# Antibody mutations at the surface of the scorpion toxin Lqh3

Lqh3 is an alpha-like toxin from the scorpion Leiurus hebraeus that acts on voltage-gated sodium channels.

Target sequence: VRDGYIAQPENCVYHCFPGSSGCDTLCKEKGGTSGHCGFKVGHGLACWCNALPDNVGIIVEGEKCHS

Starting antibody Fv: VH: EVQLVESGGGLVQPGGSLRLSCAASGFTFSDYYMNWVRQAPGKGLEWVGEIFSTPKSSTTHYAESVKGRFTISRDDSKNSLYLQMNSLKTEDTAVYYCARLTPGLYSSSPSDFGLDPWGQGTTVTVSS VL: DIVMTQTPLSLSVTPGQPASISCKSSQSLLFEGRVNLLNWVLQKPGQSPQRLIYEASNRASGVPDRFSGSGSGTDFTLKISRVEAEDVGVYYCMQYYNGFTFGQGTKLEIK

Structure prediction before any mutation:
Amino acid sequence: VRDGYIAQPENCVYHCFPGSSGCDTLCKEKGGTSGHCGFKVGHGLACWCNALPDNVGIIVEGEKCHS
Amino acid sequence: EVQLVESGGGLVQPGGSLRLSCAASGFTFSDYYMNWVRQAPGKGLEWVGEIFSTPKSSTTHYAESVKGRFTISRDDSKNSLYLQMNSLKTEDTAVYYCARLTPGLYSSSPSDFGLDPWGQGTTVTVSS
Amino acid sequence: DIVMTQTPLSLSVTPGQPASISCKSSQSLLFEGRVNLLNWVLQKPGQSPQRLIYEASNRASGVPDRFSGSGSGTDFTLKISRVEAEDVGVYYCMQYYNGFTFGQGTKLEIK
């Protein structure tokens, strides 16, 4: 399992809104234990997930969305 | 093209009710939070409330000035946003805008956060 | 509720001259010590509002370089380096830290 900013294909974040429970719901749907909205430099407001299965992608540092 | 079109405004007496509609097109409506913002004649913008992306979670948030009197709803199958206004007061007189909160919930693009687009507005006049 | 206070409420500017608008929030808008959750919005005469600046300092797509935002925490500024006739309208700051709240607006006119 891994903690990280959950990734869509091509290293893109799932964006979020402060004060929303949407990240927690998304993270659980993807097999994690919890999630929250954080700020990711270079990507903006983005969902962070705890304990994601290893087959679920997380953001690769230094790479851009759709790069 | 992304479009929001408000309707349902009119003249109503204090204490009355009115239901506004906002028809959306050009985007996947169910992926976006939606908002109502109003502008009293000669005044600034005032946020009225928001509704989260699906009716099943139906999470809404309201400005204090309208809590208990206004109800926001949506019908994703009709790409429509609604504002039910009850117990109307003269201070509710305004142009009412619907506005989409960008970016969408599962957007893959970095984007500038904000209300975009806004509709052209519908006028509500509450007067004796 | 977070209160947003703009000054001045009205501004008359000679074309080609700079303009500056202040926005103060009743509490810090700095999220996680990293990003200020503040937009600037313009409503041109007879038009619906449009976004100008997000995260206090980033220009939205299509916004000219002469617009710039700065500030952090509770104090924010929008500057126009050279005002043009098309810049007339009412400028609002809007916080999105907790709910949405607009400032009172600043009307920009050409003199």

The site includes toxin loop residues from Q8 to P18 and the strand residues G38, F39 and L45. Initially, CDR-H3 lies along the loop, while CDR-L1 covers P18 and the strands. Antibody residues are marked HC (heavy chain) or LC (light chain), unmarked residues belong to the toxin, and numbering is sequential along each chain. All structures and effects described here are computed predictions that remain unverified by experiment.

Each variant is made from, and compared with, the template, meaning the best design so far.

## HC Y106L, HC S108V and LC E32Y

In the starting design, HC Y106 rests on Y14 and hydrogen-bonds to Q8 through its backbone, HC S108 touches C12, and LC E32 hydrogen-bonds to the F39 backbone. With all three replaced, predicted affinity decreases. The variant has no reliable pose, so its contacts cannot explain the loss.

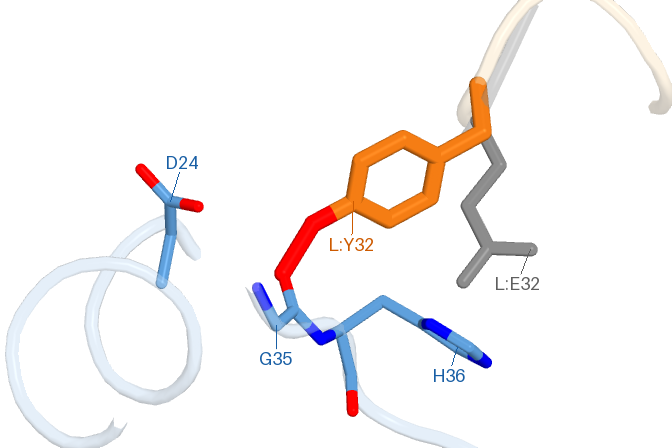
LC E32Y near toxin D24, G35 and H36, with the template overlaid on the new pose (old side chain gray, new side chain orange, toxin residues blue). The close-ups each come from a single predicted structure, whose polar contacts are dashed; only those that persist from model to model count as bonds in the text.

## HC L101F, HC G104T and LC F31L

HC L101 contacts F17, HC G104 grazes H15, and LC F31 lies against G38 and L45. Together these mutations are predicted to be harmless, but they are not kept. The pose shifts: HC F101 meets L45, LC L31 meets P18, and HC T104 has no lasting partner. Contacts gained elsewhere with Y14 and H15 may offset those lost.

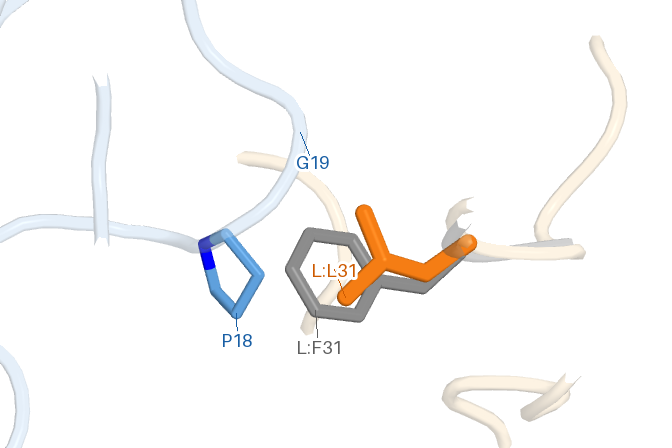
LC F31L beside toxin P18 and G19, with the template overlaid.

## HC S107A and LC E32N

The HC S107 backbone hydrogen-bonds to Q8, and LC E32 to the backbone of F39. This variant ranks lower and is set aside. The shorter, neutral asparagine might not sustain the F39 bond, but the pose is too uncertain to tell.

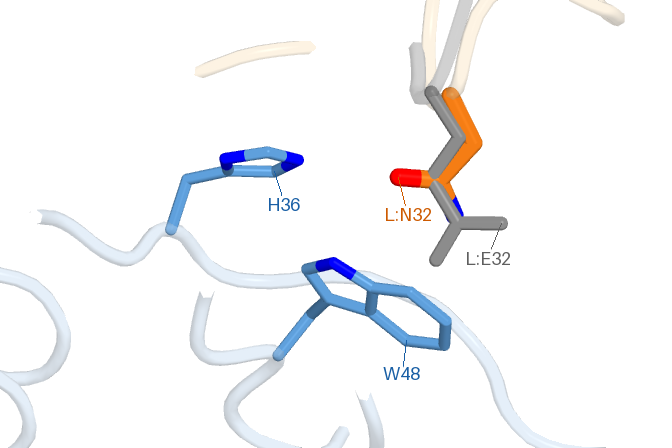
LC E32N near toxin H36 and W48, with the template overlaid.

## HC L101M, HC G104T and LC E32Q

The original residues touch F17, H15 (lightly) and the F39 backbone, respectively. The mutations are predicted to weaken binding, and no dependable pose emerges. Every variant replacing LC E32 shares this result, which suggests that the glutamate matters, although it is never changed alone.

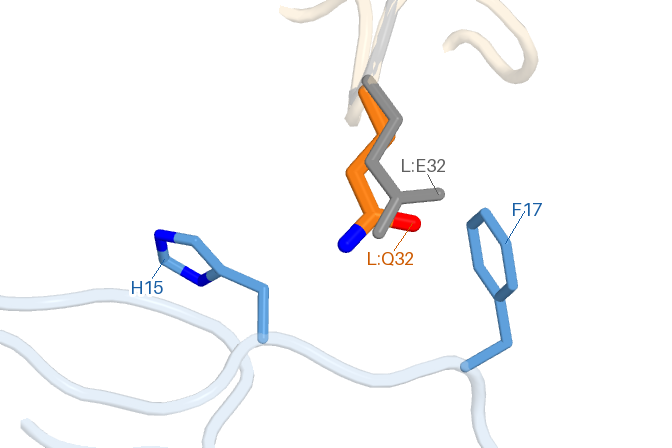
LC E32Q near toxin H15 and F17, with the template overlaid.

## HC S107A, HC S108K and LC L37V

HC S107 bonds to Q8 through its backbone, HC S108 sits against C12, and LC L37 against P18. Predicted affinity increases greatly, and this variant becomes the template.

In a shifted pose, HC K108 lies along Q8, C12 and S67 and hydrogen-bonds to the P9 backbone. The HC A107 backbone bonds to H15, and LC V37 keeps P18. CDR-H2 also engages, with hydrogen bonds from HC E50 to S20 and from HC T54 to E29. Lysine plausibly suits this site because it offers both a long packing surface and a hydrogen-bond donor, but its contribution is not isolated.

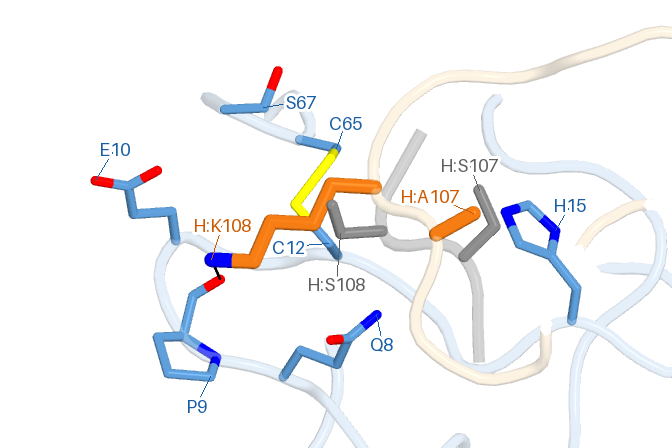
HC S108K and HC S107A among toxin Q8, P9, E10, C12, H15 and S67.

## HC T102G, HC S111K and HC D116N

HC T102 only brushes F17, and HC S111 and HC D116 have no persistent toxin contact. The combination is predicted to stabilize the complex and is carried forward. The new residues engage no more than the old. Elsewhere, HC F113 gains H15, LC Y96 gains F17, and LC Y97 forms a backbone bond with G19, while HC Y33 loses F17 and HC L105 its bond to H15. The benefit may be indirect, through the shape of CDR-H3.

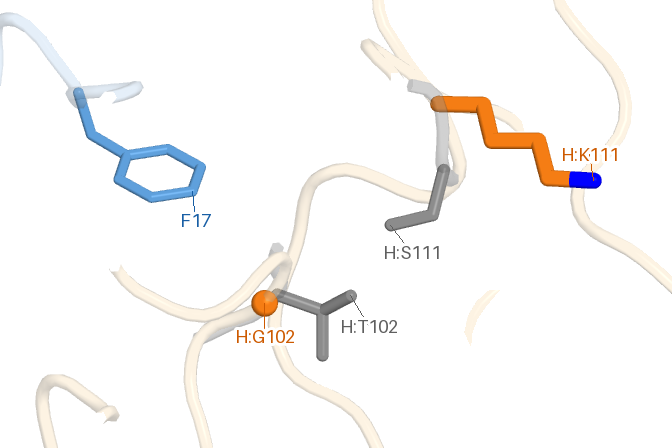
HC T102G and HC S111K, shown with toxin F17.

## HC Y33M and LC R34Y

HC Y33 lies against S20 and G22, and LC R34 against F39. The pair is predicted to strengthen binding and joins the template. HC M33 only skims S20 and G22, whereas LC Y34 covers V41 as well as F39. An aromatic ring probably suits this hydrophobic patch better than a charged arginine, though the methionine may also contribute.

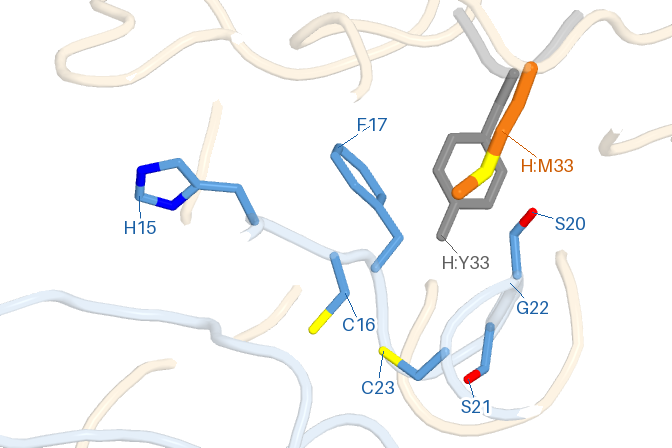
HC Y33M near toxin F17, S20, S21 and G22.

## HC T54Y, HC K56Y and LC Y97M

HC T54 hydrogen-bonds to E29, HC K56 leans on the same glutamate, and LC Y97 grazes P18 and G19. The variant ranks far lower. As the pose shifts, HC Y54 disengages, HC Y56 moves to G22 and L26, and HC E50 loses S20, while LC M97 stays peripheral. Two bulky rings seem a poor substitute for the polar partners of E29.

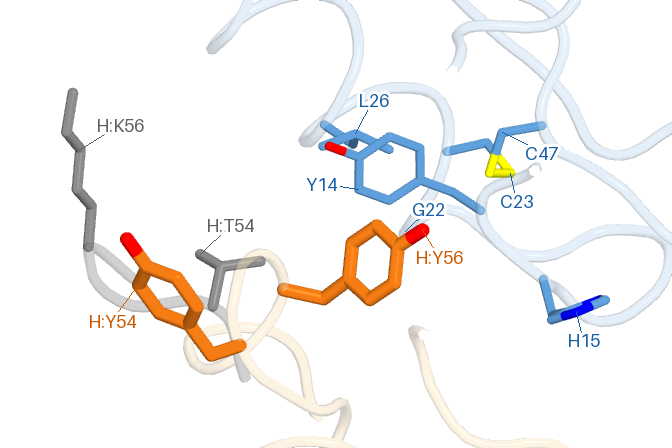
HC K56Y and HC T54Y near toxin Y14, G22 and L26, with the template overlaid.

## HC K56H and HC F113T

HC K56 contacts E29, and HC F113 rests on H15 and F17. Replacing them is predicted to be harmful. Although HC H56 adds a hydrogen bond to E29, HC T113 makes no lasting contact and HC E50 loses S20. Threonine is probably too small to stand in for a ring that spans both aromatic residues.

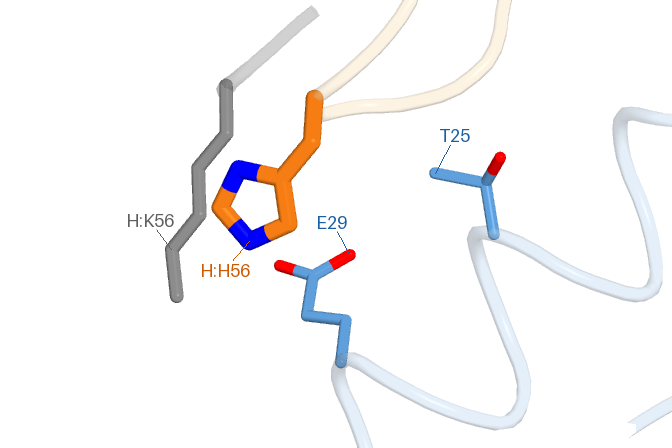
HC K56H beside toxin T25 and E29, with the template overlaid.

## HC K108G, HC G114K and LC Y96L

In this template, HC K108 forms a salt bridge with E10 besides contacting Q8, P9, C12 and S67. HC G114 brushes F17, and LC Y96 touches F17 and shares a backbone bond with G19. Predicted affinity decreases sharply. HC G108 offers only a backbone bond to S67, HC K114 finds no stable partner, and LC L96 preserves the tyrosine's contacts. Removing the lysine at HC position 108 is the likeliest cause, although HC L101 also loses F17.

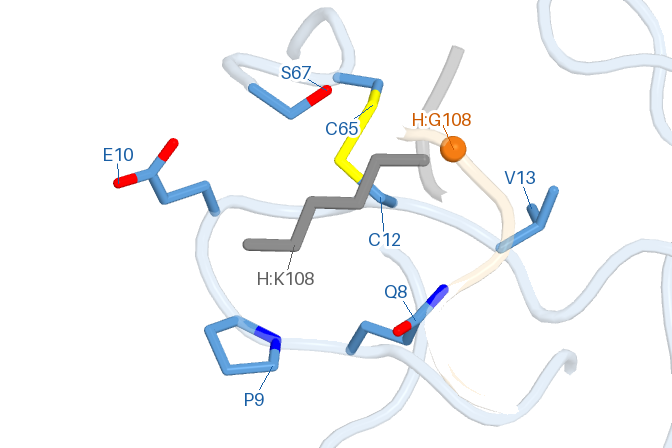
HC K108G among toxin Q8, P9, E10, C12 and S67.

## HC F113I, LC V37F and LC Y97Q

HC F113 covers H15 and F17, LC V37 meets P18, and LC Y97 lightly touches P18 and G19. These mutations are predicted to destabilize the complex severely. No trustworthy pose results, so lost aromatic packing and crowding at P18 remain conjectures.

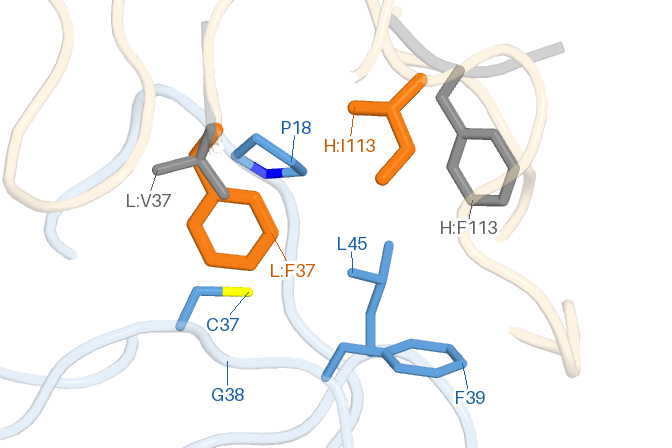
HC F113I and LC V37F near toxin P18, F39 and L45, with the template overlaid.

## HC P55R and HC A107S

HC P55 makes marginal contact with E29, as does HC A107 with Q8, V13 and H15. Predicted affinity is essentially unchanged, and the template stays. HC R55 forms a salt bridge and a backbone hydrogen bond with E29, while HC S107 remains marginal. The gain may be cancelled by losses, including the contacts of HC K56 with E29 and HC F113 with F17.

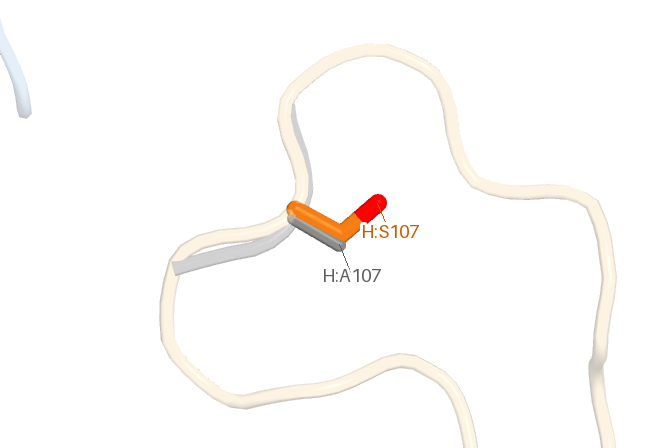
HC A107S, with no toxin residue close enough to draw.

## HC S57Y, HC T59S and HC L101P

HC S57 skims T25 and E29, HC T59 hydrogen-bonds to T25, and HC L101 contacts F17. The variant ranks about level and is not adopted. HC Y57 reaches K28 and E29, HC S59 keeps the T25 bond, and HC P101 still meets F17. Retaining a hydroxyl and a nonpolar surface may explain the tolerance, while the added packing brings no net benefit.

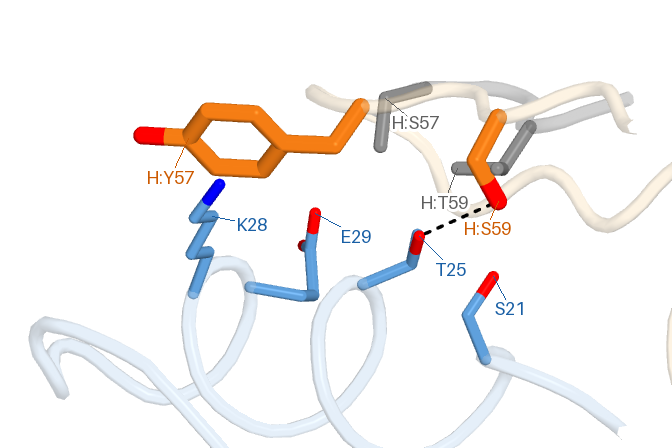
HC S57Y and HC T59S beside toxin S21, T25, K28 and E29.

## HC E50Y, HC F52L and HC S109Q

HC E50 hydrogen-bonds to S20, HC F52 lies on the helix at G22 and T25, and HC S109 bonds to S67. The set is predicted to weaken binding greatly. HC Y50 touches F17 and S20 without the hydrogen bond, HC L52 scarcely reaches the toxin, and the HC Q109 backbone bonds to H15. HC T54 and HC K56 also release E29, suggesting that CDR-H2 loosens as a whole.

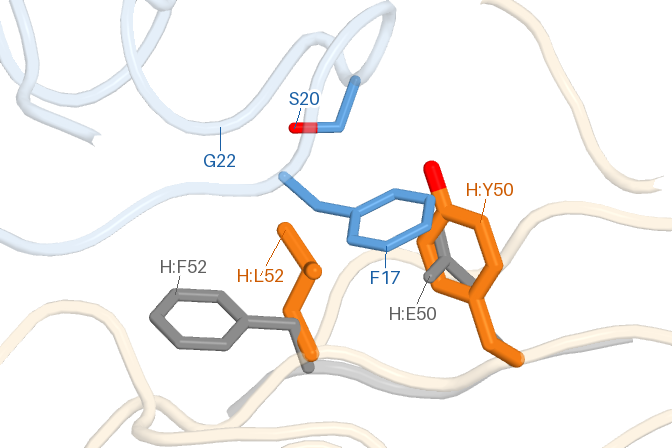
HC E50Y and HC F52L near toxin F17, S20 and G22, with the template overlaid.

## HC L105F, LC N98S and LC F100P

HC L105 sits against Y14 and L26, LC N98 grazes G19, and LC F100 contacts S20. This variant ranks lower. HC F105 keeps its partners and adds a backbone bond to H15, but both mutated LC residues disengage, the pose shifts, and HC E50 loses S20. The losses around S20 plausibly outweigh the new bond.

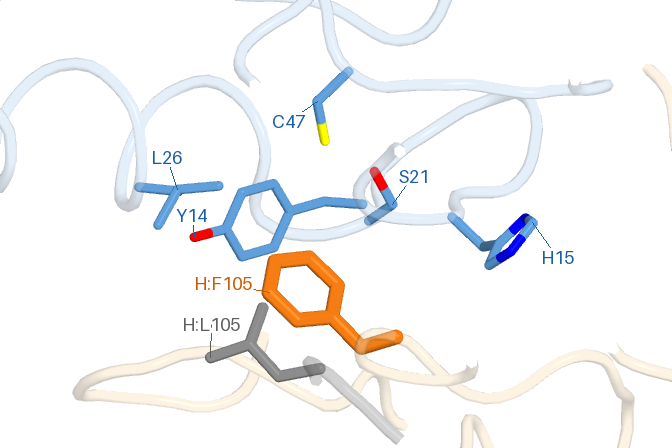
HC L105F among toxin Y14, H15, S21 and L26.

## HC Y106F and LC Y34R

HC Y106 rests on Y14 with its backbone bonded to Q8, and LC Y34 covers F39 and V41. Predicted affinity decreases. HC F106 retains its contacts, whereas the restored LC R34 misses V41, and HC T59 loses its bond to T25. This fits a preference for tyrosine at LC position 34, though a second mutation again accompanies the change.

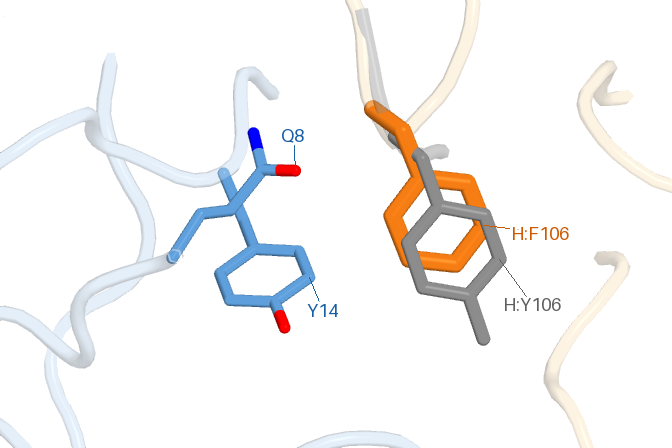
HC Y106F beside toxin Q8 and Y14.

## HC G102K, HC Y106P and LC A56D

HC G102 brushes F17, HC Y106 engages Q8 and Y14, and LC A56 has no regular toxin contact. The mutations are predicted to be very harmful. HC P106 touches Q8 but loses both Y14 and the backbone bond, HC K102 merely grazes H15, and LC D56 stays unengaged. Proline lacks a backbone NH and lysine has less backbone freedom than glycine, so either could distort CDR-H3.

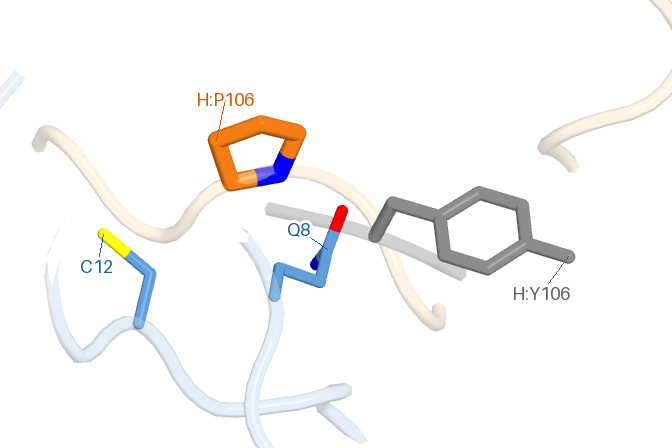
HC Y106P near toxin Q8 and C12, with the template overlaid.

## HC P55T and HC P110Q

HC P55 lightly touches E29, and HC P110 lies against H15. The pair is predicted to be neutral, leaving the template in place. HC T55 hydrogen-bonds to E29, and HC Q110 contacts H15 and G44 and bonds to the L45 backbone. However, HC K108 loses Q8 and its bond to P9, so the variant appears to trade one set of contacts for another.

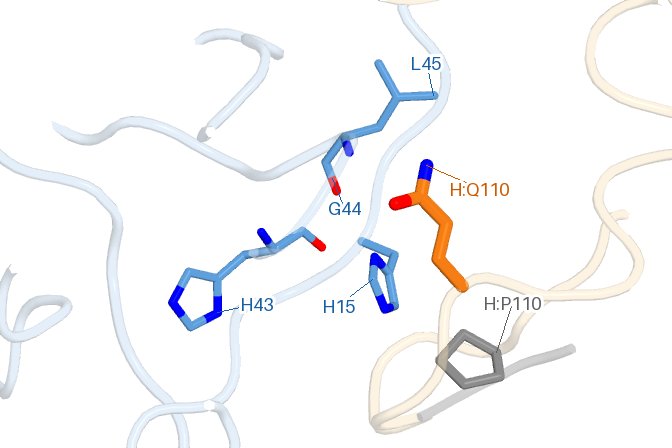
HC P110Q among toxin H15, H43, G44 and L45, with the template overlaid.

## The final design

The best design is the template established by HC Y33M and LC R34Y. It also carries HC T102G, HC S107A, HC S108K, HC S111K, HC D116N and LC L37V. It ranks far higher than the starting design, and its interface is predicted with moderate confidence.

Final sequence: VH: EVQLVESGGGLVQPGGSLRLSCAASGFTFSDYMMNWVRQAPGKGLEWVGEIFSTPKSSTTHYAESVKGRFTISRDDSKNSLYLQMNSLKTEDTAVYYCARLGPGLYAKSPKDFGLNPWGQGTTVTVSS VL: DIVMTQTPLSLSVTPGQPASISCKSSQSLLFEGYVNVLNWVLQKPGQSPQRLIYEASNRASGVPDRFSGSGSGTDFTLKISRVEAEDVGVYYCMQYYNGFTFGQGTKLEIK

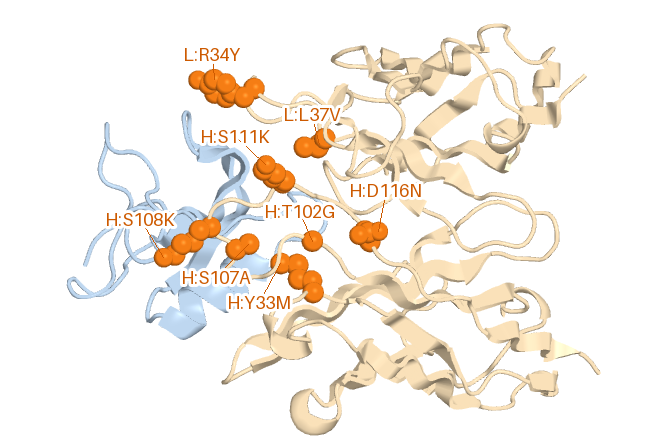
The final complex, with the toxin pale blue, the antibody pale orange, and side chains that differ from the start as orange spheres.

## What Lqh3 asks of a binder

Because mutations are always tested in groups, preferences at single positions are inferences.

Along the toxin loop, the predictions favor a long, positive side chain at HC 108, where lysine reaches E10 and the P9 backbone. They favor aromatic rings at HC 106, against Y14, and at HC 113, against H15 and F17, supported by nonpolar HC L101, HC P103 and HC L105.

Around S20 and the helix, they favor hydrogen-bonding side chains: HC E50 for S20, HC T54 for E29, and a small hydroxyl residue at HC 59 for T25. HC F52 and LC F100 supply the neighboring packing.

At P18 and the patch formed by F39, V41 and L45, they favor aromatic or nonpolar cover from LC F31, LC Y34, LC V35 and LC V37, with LC E32 bonded to the F39 backbone. LC Y96 and LC G99 hold G19 through backbone bonds.

The predictions disfavor combinations that remove HC K108 or HC F113, replace LC E32, put proline at HC 106 or LC 100, or put large rings at HC 50, HC 54 or LC 37. Extra contacts from HC 55, HC 57 or HC 110 bring no net predicted gain in the variants tried, so a new contact is best judged together with those lost elsewhere.